# Designing a nanobody against a nitrate reductase chaperone

The target is the nitrate reductase molybdenum cofactor assembly chaperone from Bacilli.

Target sequence: MIDFEQLARQKVGFVYLARLIDYPDEALQSADFLAEFEAKYPDTPQKPDLLAFLKQQRVKPLTALQQEYASLFDLNKRFTLYLSYYRYEDSRERGSLLAKLKMLFEMFGVSLASNELSDYLPLLLEFLAFSEWENDDRRQDLELVFQVIEDGTYHILQNIREYENEPYLNLIRLIRNEVQNCLVKKEEI

Starting nanobody, numbered sequentially: DVQLVESGGGLVNPGGSLRLSCAASGRTFSKLSMGWFRQAPGKEREFVVAIFGNGLTNDAVSLEGRFTISRDNAKNTVYLQINSLRPEDTAVYYCASARYPNLILPRKPSGYDYWGQGTLVTVSS

Predicted complex (target, then binder):
């Protein structure tokens, strides 16, 4: 169950999380981006570690960052950021899920570029940032996005053992925690 | 110091055409999503059309394809071509830009970080 008050507070944060986990570009390394992150990212328990990630990665040569990103996420199906792949691979069921996500985006006031699959993690985070659910009785349908992120990040982190020192995989853990913080805790005994 | 400056507004007859320009300065906008919004008197700002950094476009379906966006990266300028103008198209037209490259296109003003001052288009009745 989604905590919509917490989701509203975290919307700005999802903009920055999407930038951090997307393919690195020069904007990521700018002094303006670091300053804006520090000023605008919500004060969550994960913020100090997210700031440490940004400070660590931004001093690397851009080409080295891009190679690190591609070797983890583009060339290795164990860590793909197309999150429904882990459960469905190239099945018909995955096609149905991708279509459902695309319809959900249109329902809540966003469009996507035709070149990107709807289960791409940076895109899902942008959807959480920009979706217009505040006055929509259908807003519980956003749970589909949370389920896709939860399931996909769980599978990524199960394969982390030989990559435990990779900054991008630690970022996945931080993103998973931030998304989980937007859920109501149900299991209290 | 990012600035967006719209121009090309004015008075036009119904059925006419108009081309608006949005000159951007202070940074390069070639990889950023940019869009046009409009605000009629007493109404909220509404989405008209936008262009992604990769050149793909998305327009408001209710406008029936009469509004076309284009980009000239050499001039750091975005254009809005308005055809078959109707009196209900009378509004202040605003250029807007995202701060960072986006993978999705918000259709509400809250999804955009930089705004111009607007240019008035009046379609005579």
């Amino acid at each position: 169950m989604i905590d919509f008050e917490q989701l509203a507070r975290q919307k700005v944060g999802f903009v920055y999380l999407a930038r951090l986990i997307d393919y690195p570009d020069e904007a990521l390394q700018s002094a303006d981006f670091l300053a804006e992150f520090e000023a605008k990212y919500p004060d969550t328990p994960q913020k100090p570690d997210l700031l440490a990630f940004l400070k660590q990665q931004r001093v690397k040569p851009l080409t080295a960052l891009q190679q690190e990103y591609a070797s983890l996420f583009d060339l290795n199906k164990r860590f793909t950021l197309y999150l429904s792949y882990y459960r469905y691979e190239d099945s018909r069921e995955r096609g149905s899920l991708l279509a459902k996500l695309k319809m959900l985006f249109e329902m809540f006031g966003v469009s996507l570029a035709s070149n990107e699959l709807s289960d791409y993690l940076p895109l899902l985070l942008e959807f959480l940032a920009f979706s217009e659910w505040e006055n929509d009785d259908r807003r519980q349908d956003l749970e589909l996005v949370f389920q896709v992120i939860e399931d996909g990040t769980y599978h990524i982190l199960q394969n982390i053992r030989e990559y435990e020192n990779e900054p991008y995989l630690n970022l996945i853990r931080l993103i998973r925690n931030e998304v989980q913080n937007c859920l109501v805790k149900k299991e209290e005994i | 110091d990012v600035q967006l400056v719209e121009s090309g507004g004015g008075l036009v007859n119904p059925g006419g055409s108009l081309r608006l320009s949005c000159a951007a300065s202070g940074r390069t906008f070639s990889k950023l999503s940019m869009g046009w919004f409009r605000q009629a008197p007493g109404k909220e700002r509404e989405f008209v059309v936008a262009i992604f950094g990769n050149g793909l476009t998305n327009d408001a379906v209710s406008l029936e394809g009469r509004f076309t966006i284009s980009r000239d990266n050499a001039k750091n300028t975005v254009y809005l071509q308005i055809n078959s103008l109707r009196p209900e198209d009378t509004a202040v037209y605003y250029c807007a830009s995202a701060r960072y490259p986006n993978l999705i296109l918000p259709r509400k003003p809250s999804g955009y970080d930089y705004w111009g001052q607007g240019t008035l288009v009046t379609v005579s009745s």

All structures and binding outcomes here are computer predictions, not measurements.

## Tyr100Phe and Leu105Phe

Both mutations fall in the nanobody's CDR3 loop. Tyr100 rests on the target's Arg19 and Phe33 and hydrogen-bonds to Glu36, while Leu105 pairs backbones with the target's Ser111.

Placed in the starting baseline, the pair seems unfavorable to predicted binding. Phe100 gains the target's Tyr16 but loses the Glu36 bond. Phe105 covers the target's Ser111 to Ala113, while the binder's Phe52 loses touch with target Leu112. The phenylalanines at 52 and 105 may compete for space.

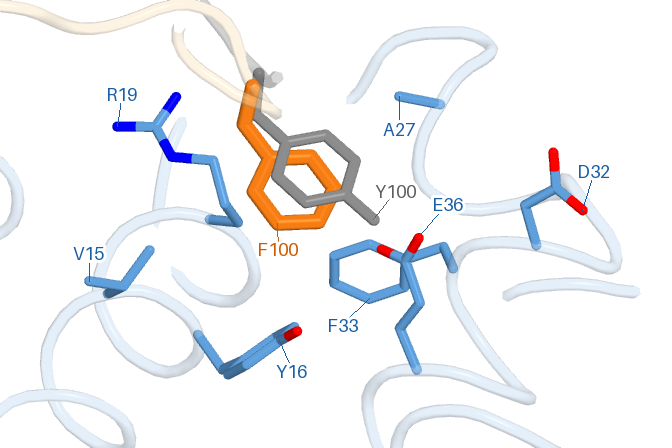
Tyr100Phe near the target's Tyr16, Arg19, Phe33 and Glu36, with the old side chain gray, the new one orange and the target blue. The close-ups each come from a single predicted structure, whose polar contacts are dashed; the description keeps to bonds found in a majority of the models.

## Tyr100Asn and Asn102Tyr

This variant removes the ring that lies on the target's Arg19 and Phe33, and adds one at CDR3's Asn102, which only grazes the target's Glu126 and Phe130.

If we introduce both, the prediction is much looser binding. Tyr102 settles against Glu126 and Phe130, but Asn100 holds only Arg19. A small polar side chain is probably a poor substitute for an aromatic surface here.

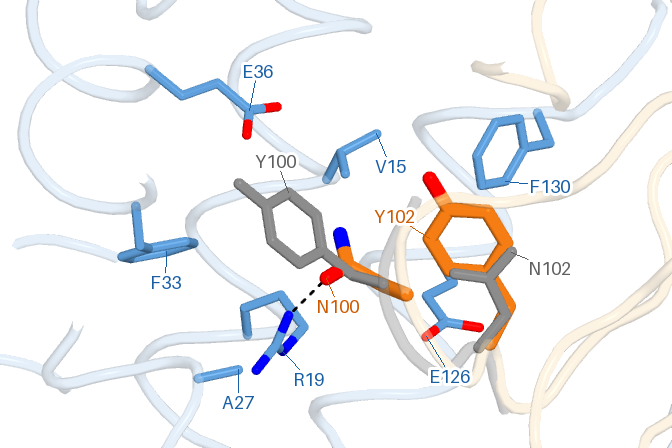
Tyr100Asn and Asn102Tyr with the target's Arg19, Phe33, Glu126 and Phe130.

## Tyr100Asn and Gly111Tyr

Tyr100 again gives up its ring on the target's Arg19 and Phe33. Its partner mutation is at CDR3's Gly111, which skims the target's Phe130.

The variant is predicted to lower affinity sharply. No reliable pose emerges, so contacts cannot explain the drop, though the missing ring is a recurring suspect.

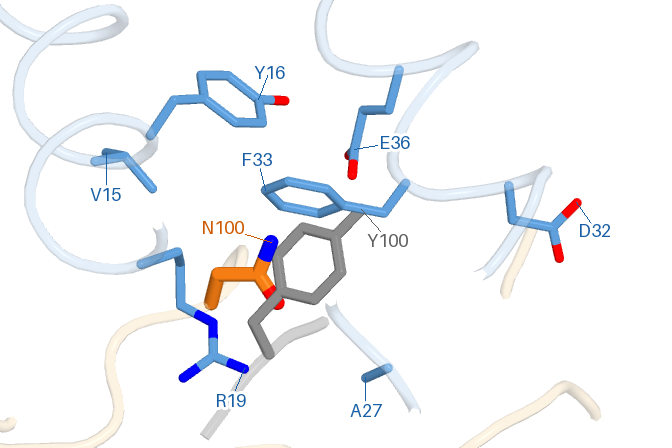
Tyr100Asn among the target's Tyr16, Arg19, Phe33 and Glu36.

## Asn102Lys and Arg107Gly

Asn102 has little contact, but CDR3's Arg107 has plenty: a salt bridge to the target's Glu106, a hydrogen bond to Ser111 and a backbone pairing with Gly109.

Together, the mutations appear inconsequential for modelled binding, and the baseline stays. Gly107 keeps only the backbone pairing, while Lys102 lies against the target's Arg19 and forms a salt bridge with Asp25. One gain may offset the other loss.

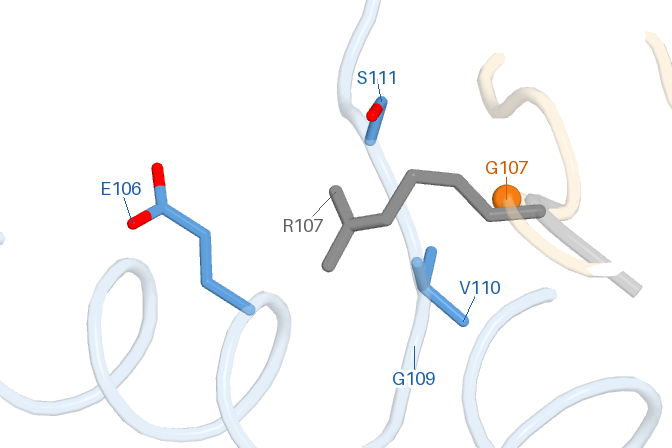
Arg107Gly beside the target's Glu106, Gly109 and Ser111.

## Tyr100Asn and Leu103Ile

Alongside removal of the Tyr100 ring from the target's Arg19 and Phe33, this variant reshapes CDR3's Leu103, which nestles among the target's Tyr120, Pro122, Leu123 and Glu126.

With both in place, we see far looser predicted binding and no dependable pose. Asn100 has now fared badly with every partner, so isoleucine's own effect is hard to read.

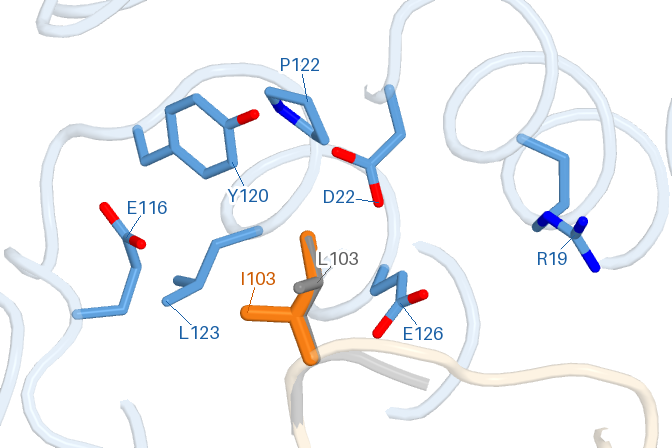
Leu103Ile with the target's Tyr120, Pro122, Leu123 and Glu126.

## Phe52Leu and Tyr100Phe

Phe52, in CDR2, leans on the target's Leu112 and Ala113. Tyr100 keeps a ring but sheds the hydroxyl that suits the target's Glu36.

This variant is computed to be affinity-enhancing and becomes the baseline. Leu52 retains Ala113, and Phe100 spreads across the target's Tyr16, Arg19, Phe33 and Glu36, with a backbone bond to Arg19. Ring packing may matter more than the hydroxyl, although Phe100's earlier showing cautions against crediting it alone.

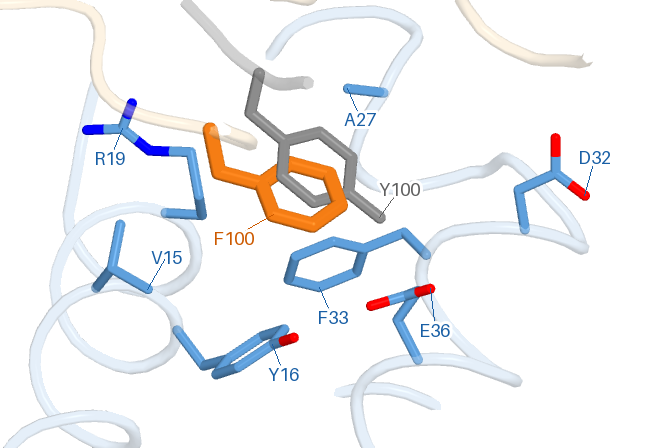
Tyr100Phe with the target's Tyr16, Arg19, Phe33 and Glu36.

## Thr28Arg and Gly111Val

These are peripheral positions: CDR1's Thr28 brushes the target's Asp32, and Gly111 brushes its Phe130 and Glu132.

In the new baseline, the pair looks unfavorable to predicted binding. Arg28 forms a salt bridge with the target's Glu36, and Val111 meets Phe130. However, the binder's Arg27 and Lys31 lose their packing, and Leu103 loses a backbone bond to target Ser114. The new contacts may come at the price of shifting the loops.

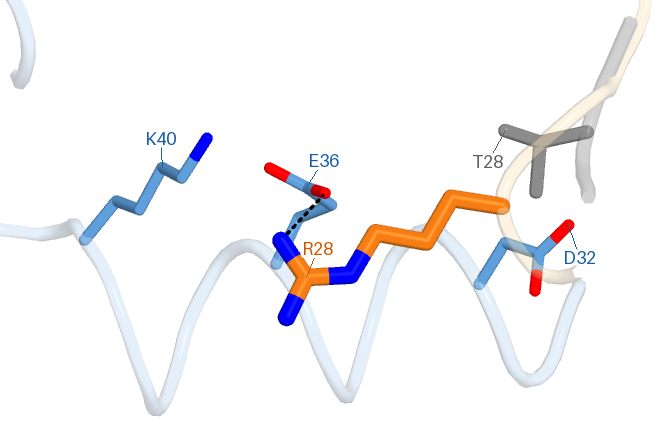
Thr28Arg near the target's Asp32, Glu36 and Lys40, with the old binder laid onto the new pose.

## Leu105Phe and Lys108Arg

Leu105 pairs with the backbone of the target's Ser111 and touches Ala113. Further along CDR3, Lys108 rests against the target's Glu132.

Introducing both gives tighter predicted binding, and they join the baseline. Phe105 keeps the backbone bond while covering Ser111, Leu112 and Ala113, and Arg108 adds a salt bridge to Glu132. Phe105 was part of a setback when position 52 was phenylalanine, so the smaller Leu52 may leave it room. Arg108 could also account for the gain.

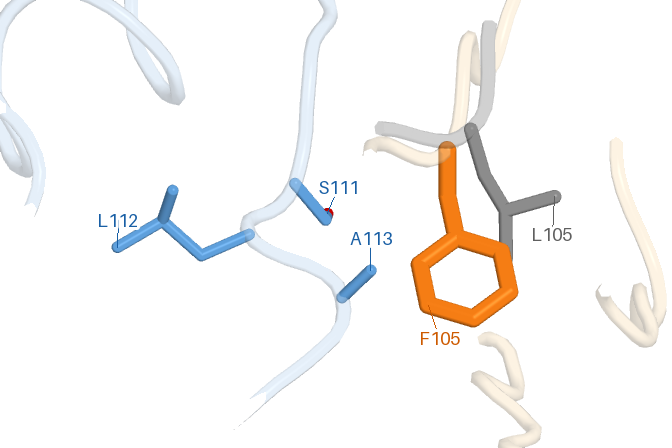
Leu105Phe beside the target's Ser111, Leu112 and Ala113.

## Leu56Asp and Arg107Gly

CDR2's Leu56 now sits just within reach of the target's Ala113 and Ser114. Arg107 still engages the target's Glu106 and the stretch from Gly109 to Ser111.

The model marks this variant as strongly affinity-lowering and finds no convincing pose. Arg107 is lost without Lys102 to compensate, and an added aspartate may suit this acidic target poorly, but both explanations are conjecture.

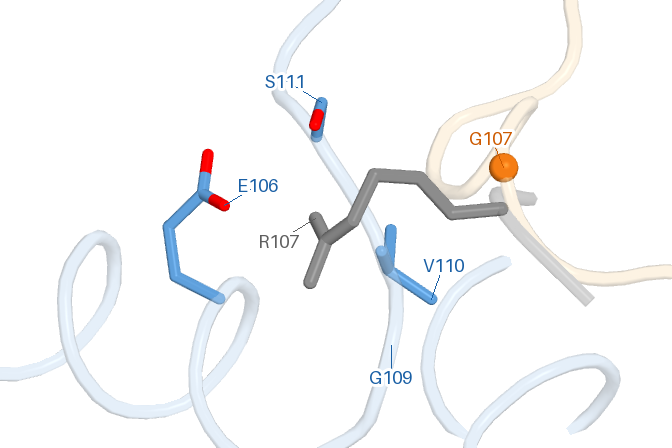
Arg107Gly near the target's Glu106, Gly109 and Ser111, with the variant laid onto the earlier design's pose.

## Leu52Phe and Arg107Gly

Leu52, now only grazing the target's Ala113, reverts to phenylalanine. Arg107 again surrenders the side chain that reaches the target's Glu106 and Ser111.

The combination seems highly unfavorable to computed binding, with no trustworthy pose to inspect. Losing the arginine could be responsible, as could reuniting Phe52 with Phe105.

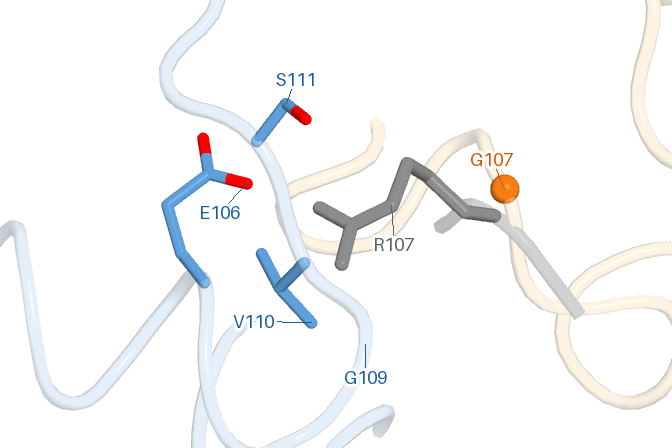
Arg107Gly with the target's Glu106, Gly109 and Ser111, the variant again laid onto the earlier design's pose.

## Asn102Arg and Ile104Lys

Asn102 now lies against the target's Glu126 and Phe130. CDR3's Ile104 sits among the target's Val110, Leu123, Glu126, Phe127 and Phe130.

If we make both positive, modelled binding becomes far looser and no pose is credible. Lys104 is the likelier cause, since burying a charge in a mostly hydrophobic patch is costly, and a positive residue at 102 was tolerated earlier.

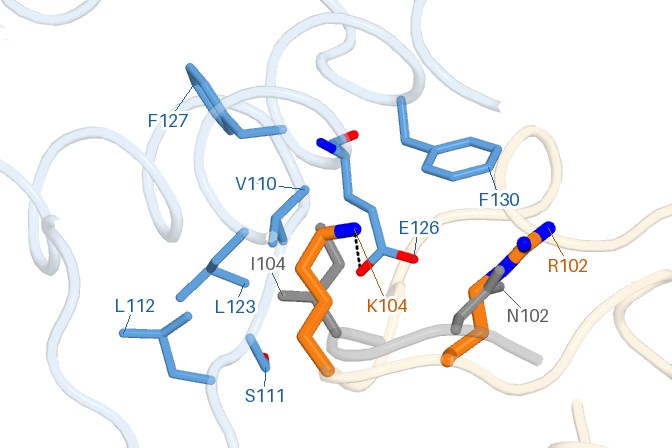
Ile104Lys and Asn102Arg with the target's Val110, Leu123, Glu126, Phe127 and Phe130.

## Leu56Trp and Arg108Asn

Leu56 makes only glancing contact with the target's Ala113 and Ser114, while Arg108 holds the salt bridge to its Glu132.

This variant is predicted to preserve affinity, and the baseline is unchanged. Trp56 reaches the target's Ala113 and Asn115, and Asn108 hydrogen-bonds to Glu132. The salt bridge looks dispensable, unless the tryptophan is making up for it.

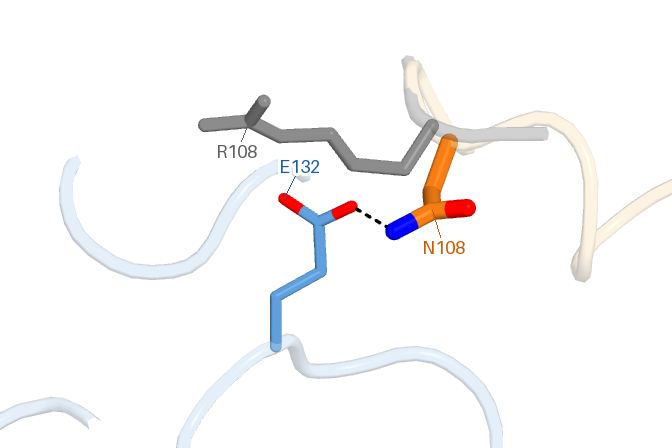
Arg108Asn beside the target's Glu132.

## Phe105Leu and Pro106Lys

Phe105 covers the target's Ser111 to Ala113, and its CDR3 neighbor Pro106 rests on the target's Phe130.

These mutations appear very unfavorable to predicted binding. Leu105 no longer reaches Leu112, and Arg107 loses a bond to the backbone of target Val110, though Lys106 still touches Phe130. Such modest changes hardly explain the drop. Proline may be holding the loop in shape.

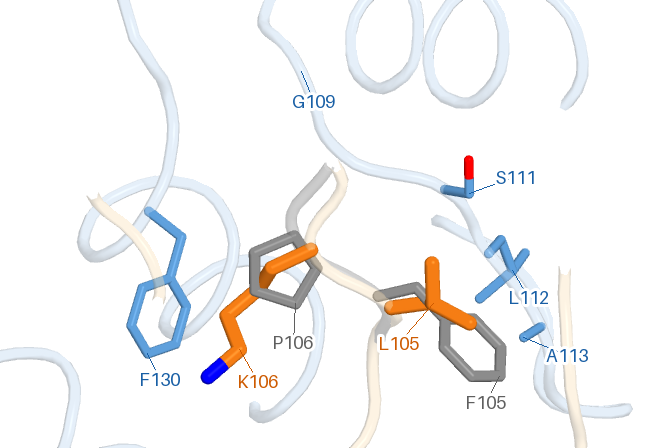
Phe105Leu and Pro106Lys with the target's Ser111, Leu112, Ala113 and Phe130.

## Phe100Tyr and Leu103Val

Phe100 now contacts the target's Val15, Tyr16, Arg19 and Phe33. Leu103 fits among the target's Asp22, Tyr120, Pro122, Leu123 and Glu126.

With this pair, we can expect much looser binding, and the model settles on no pose. Tyrosine was workable in the starting design, so suspicion leans toward valine, which is shorter than leucine and branches nearer the backbone.

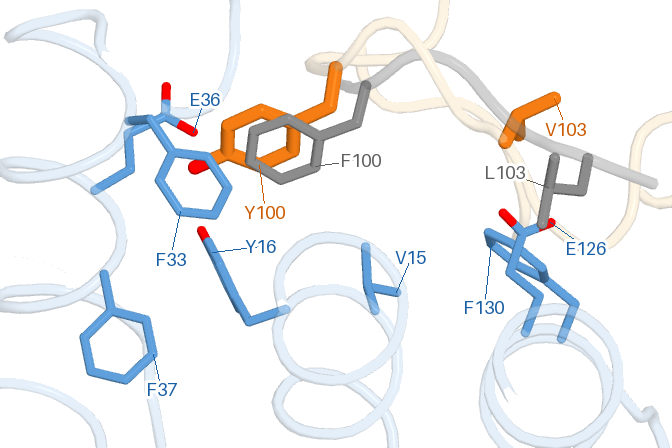
Leu103Val and Phe100Tyr with the target's Tyr16, Phe33, Glu126 and Phe130, the variant laid onto the earlier design's pose.

## Asn102Gln and Phe105Gln

Glutamine replaces both Asn102, on the target's Glu126 and Phe130, and Phe105, on its Ser111 to Ala113.

The variant is computed to be strongly affinity-lowering. Gln102 makes only faint contact, and Gln105 keeps its backbone bond to Ser111 but none of the packing. Backbone pairing is probably not enough here without a hydrophobic side chain over it.

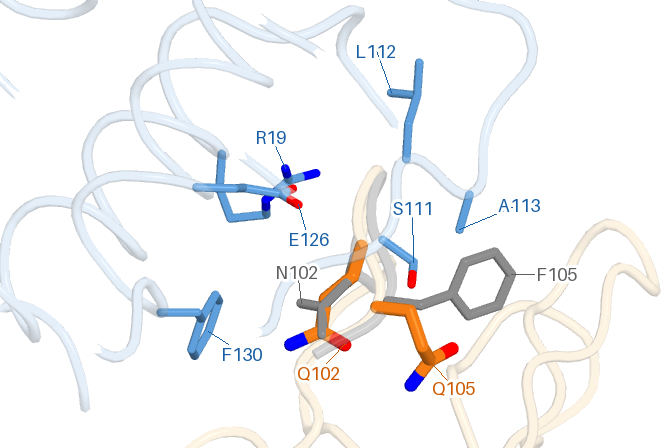
Phe105Gln and Asn102Gln with the target's Ser111, Leu112, Ala113, Glu126 and Phe130.

## Lys31Phe and Arg108Ser

Each mutation removes a salt bridge: CDR1's Lys31 pairs with the target's Glu26, and Arg108 with its Glu132.

The pair seems favorable to predicted binding and enters the baseline. Phe31 rests on the target's Ala27, and Ser108 still touches Glu132. The binder's Arg99 also gains a hydrogen bond to target Tyr16 and is no longer close to the like-charged Lys40. Exposed salt bridges often contribute little, so hydrophobic contact and better seating may outweigh them.

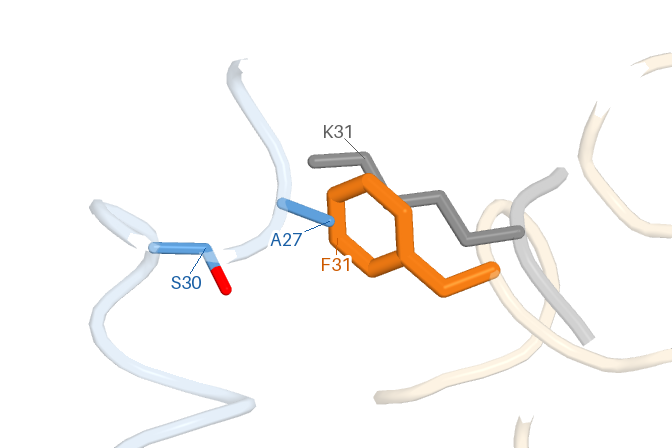
Lys31Phe near the target's Ala27 and Ser30, with the old binder laid onto the new pose.

## Phe31Asn and Phe100Val

Two rings are replaced here: Phe31, on the target's Ala27, and Phe100, on its Tyr16, Arg19 and Phe33.

If we introduce both, predicted binding loosens greatly. Asn31 scarcely reaches Ala27, and Val100 retains only Arg19. This echoes Asn100 and suggests that a small side chain cannot span the site, even a hydrophobic one, though the loss at 31 may contribute.

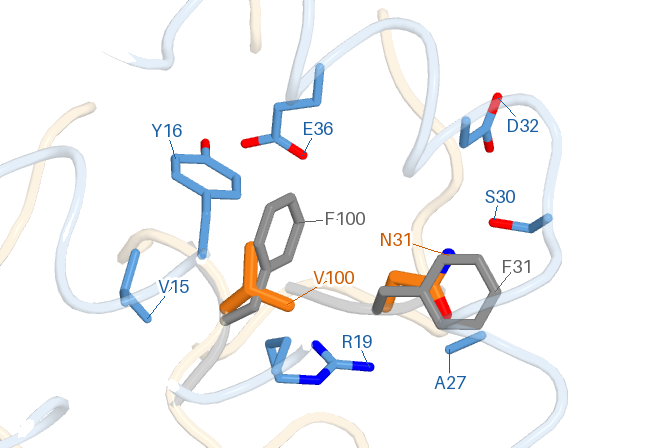
Phe100Val and Phe31Asn with the target's Tyr16, Arg19 and Ala27.

## Arg99Tyr and Ser110Arg

In CDR3, Arg99 hydrogen-bonds to the target's Tyr16 and forms a salt bridge with Glu36. The binder's Ser110 only skims the target's Glu132.

This variant is predicted to lower affinity steeply. Tyr99 lies against Glu36 but makes neither polar link, while Arg110 contacts Glu132 and pairs with the target's Glu134. That outlying salt bridge apparently cannot replace what Arg99 supplied.

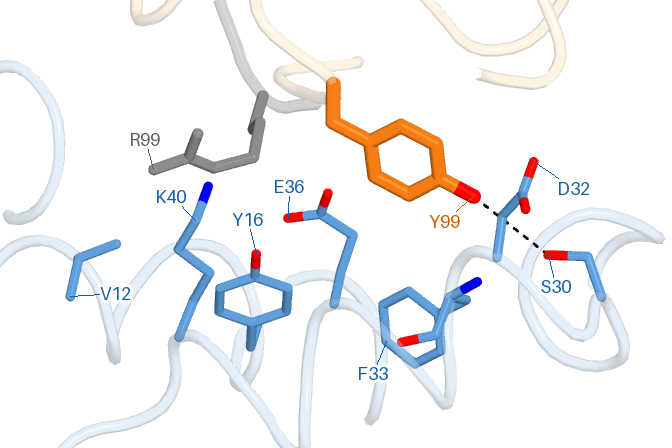
Arg99Tyr with the target's Tyr16, Glu36 and Lys40.

## What this target wants

The best design carries Lys31Phe, Phe52Leu, Tyr100Phe, Leu105Phe and Lys108Ser. It is predicted to bind far better than the start, with a confidently modelled interface.

Final sequence: DVQLVESGGGLVNPGGSLRLSCAASGRTFSFLSMGWFRQAPGKEREFVVAILGNGLTNDAVSLEGRFTISRDNAKNTVYLQINSLRPEDTAVYYCASARFPNLIFPRSPSGYDYWGQGTLVTVSS

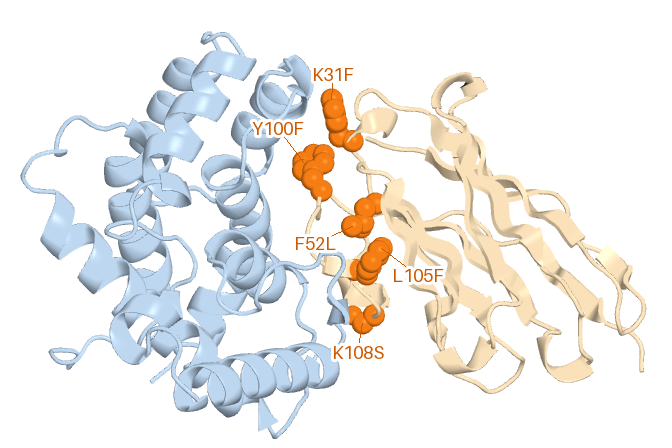
The final complex, with the target pale blue, the binder pale orange and side chains that differ from the start as orange spheres.

Because mutations came in pairs, individual preferences remain inferences. The predictions favor an interface carried by CDR3: arginine at 99 for the target's Glu36 and Tyr16, an aromatic ring at 100 across Tyr16, Arg19 and Phe33, and leucine at 103 and isoleucine at 104 on the patch around the target's Leu123. They also favor phenylalanine at 105 over the target's Leu112 and Ala113, with leucine at 52, and proline at 106 against the target's Phe130. Backbone bonds to the target's Gly109, Ser111 and Glu126 help secure the loop.

Arginine at 107 is safer kept, since its loss was tolerated only alongside Lys102. At the edges, the predictions favor phenylalanine at 31 and accept a small polar residue at 108. They argue against shrinking 100 or 103, putting charge at 104 or 106, making 105 polar, combining Phe52 with Phe105, and giving up central contacts for peripheral salt bridges.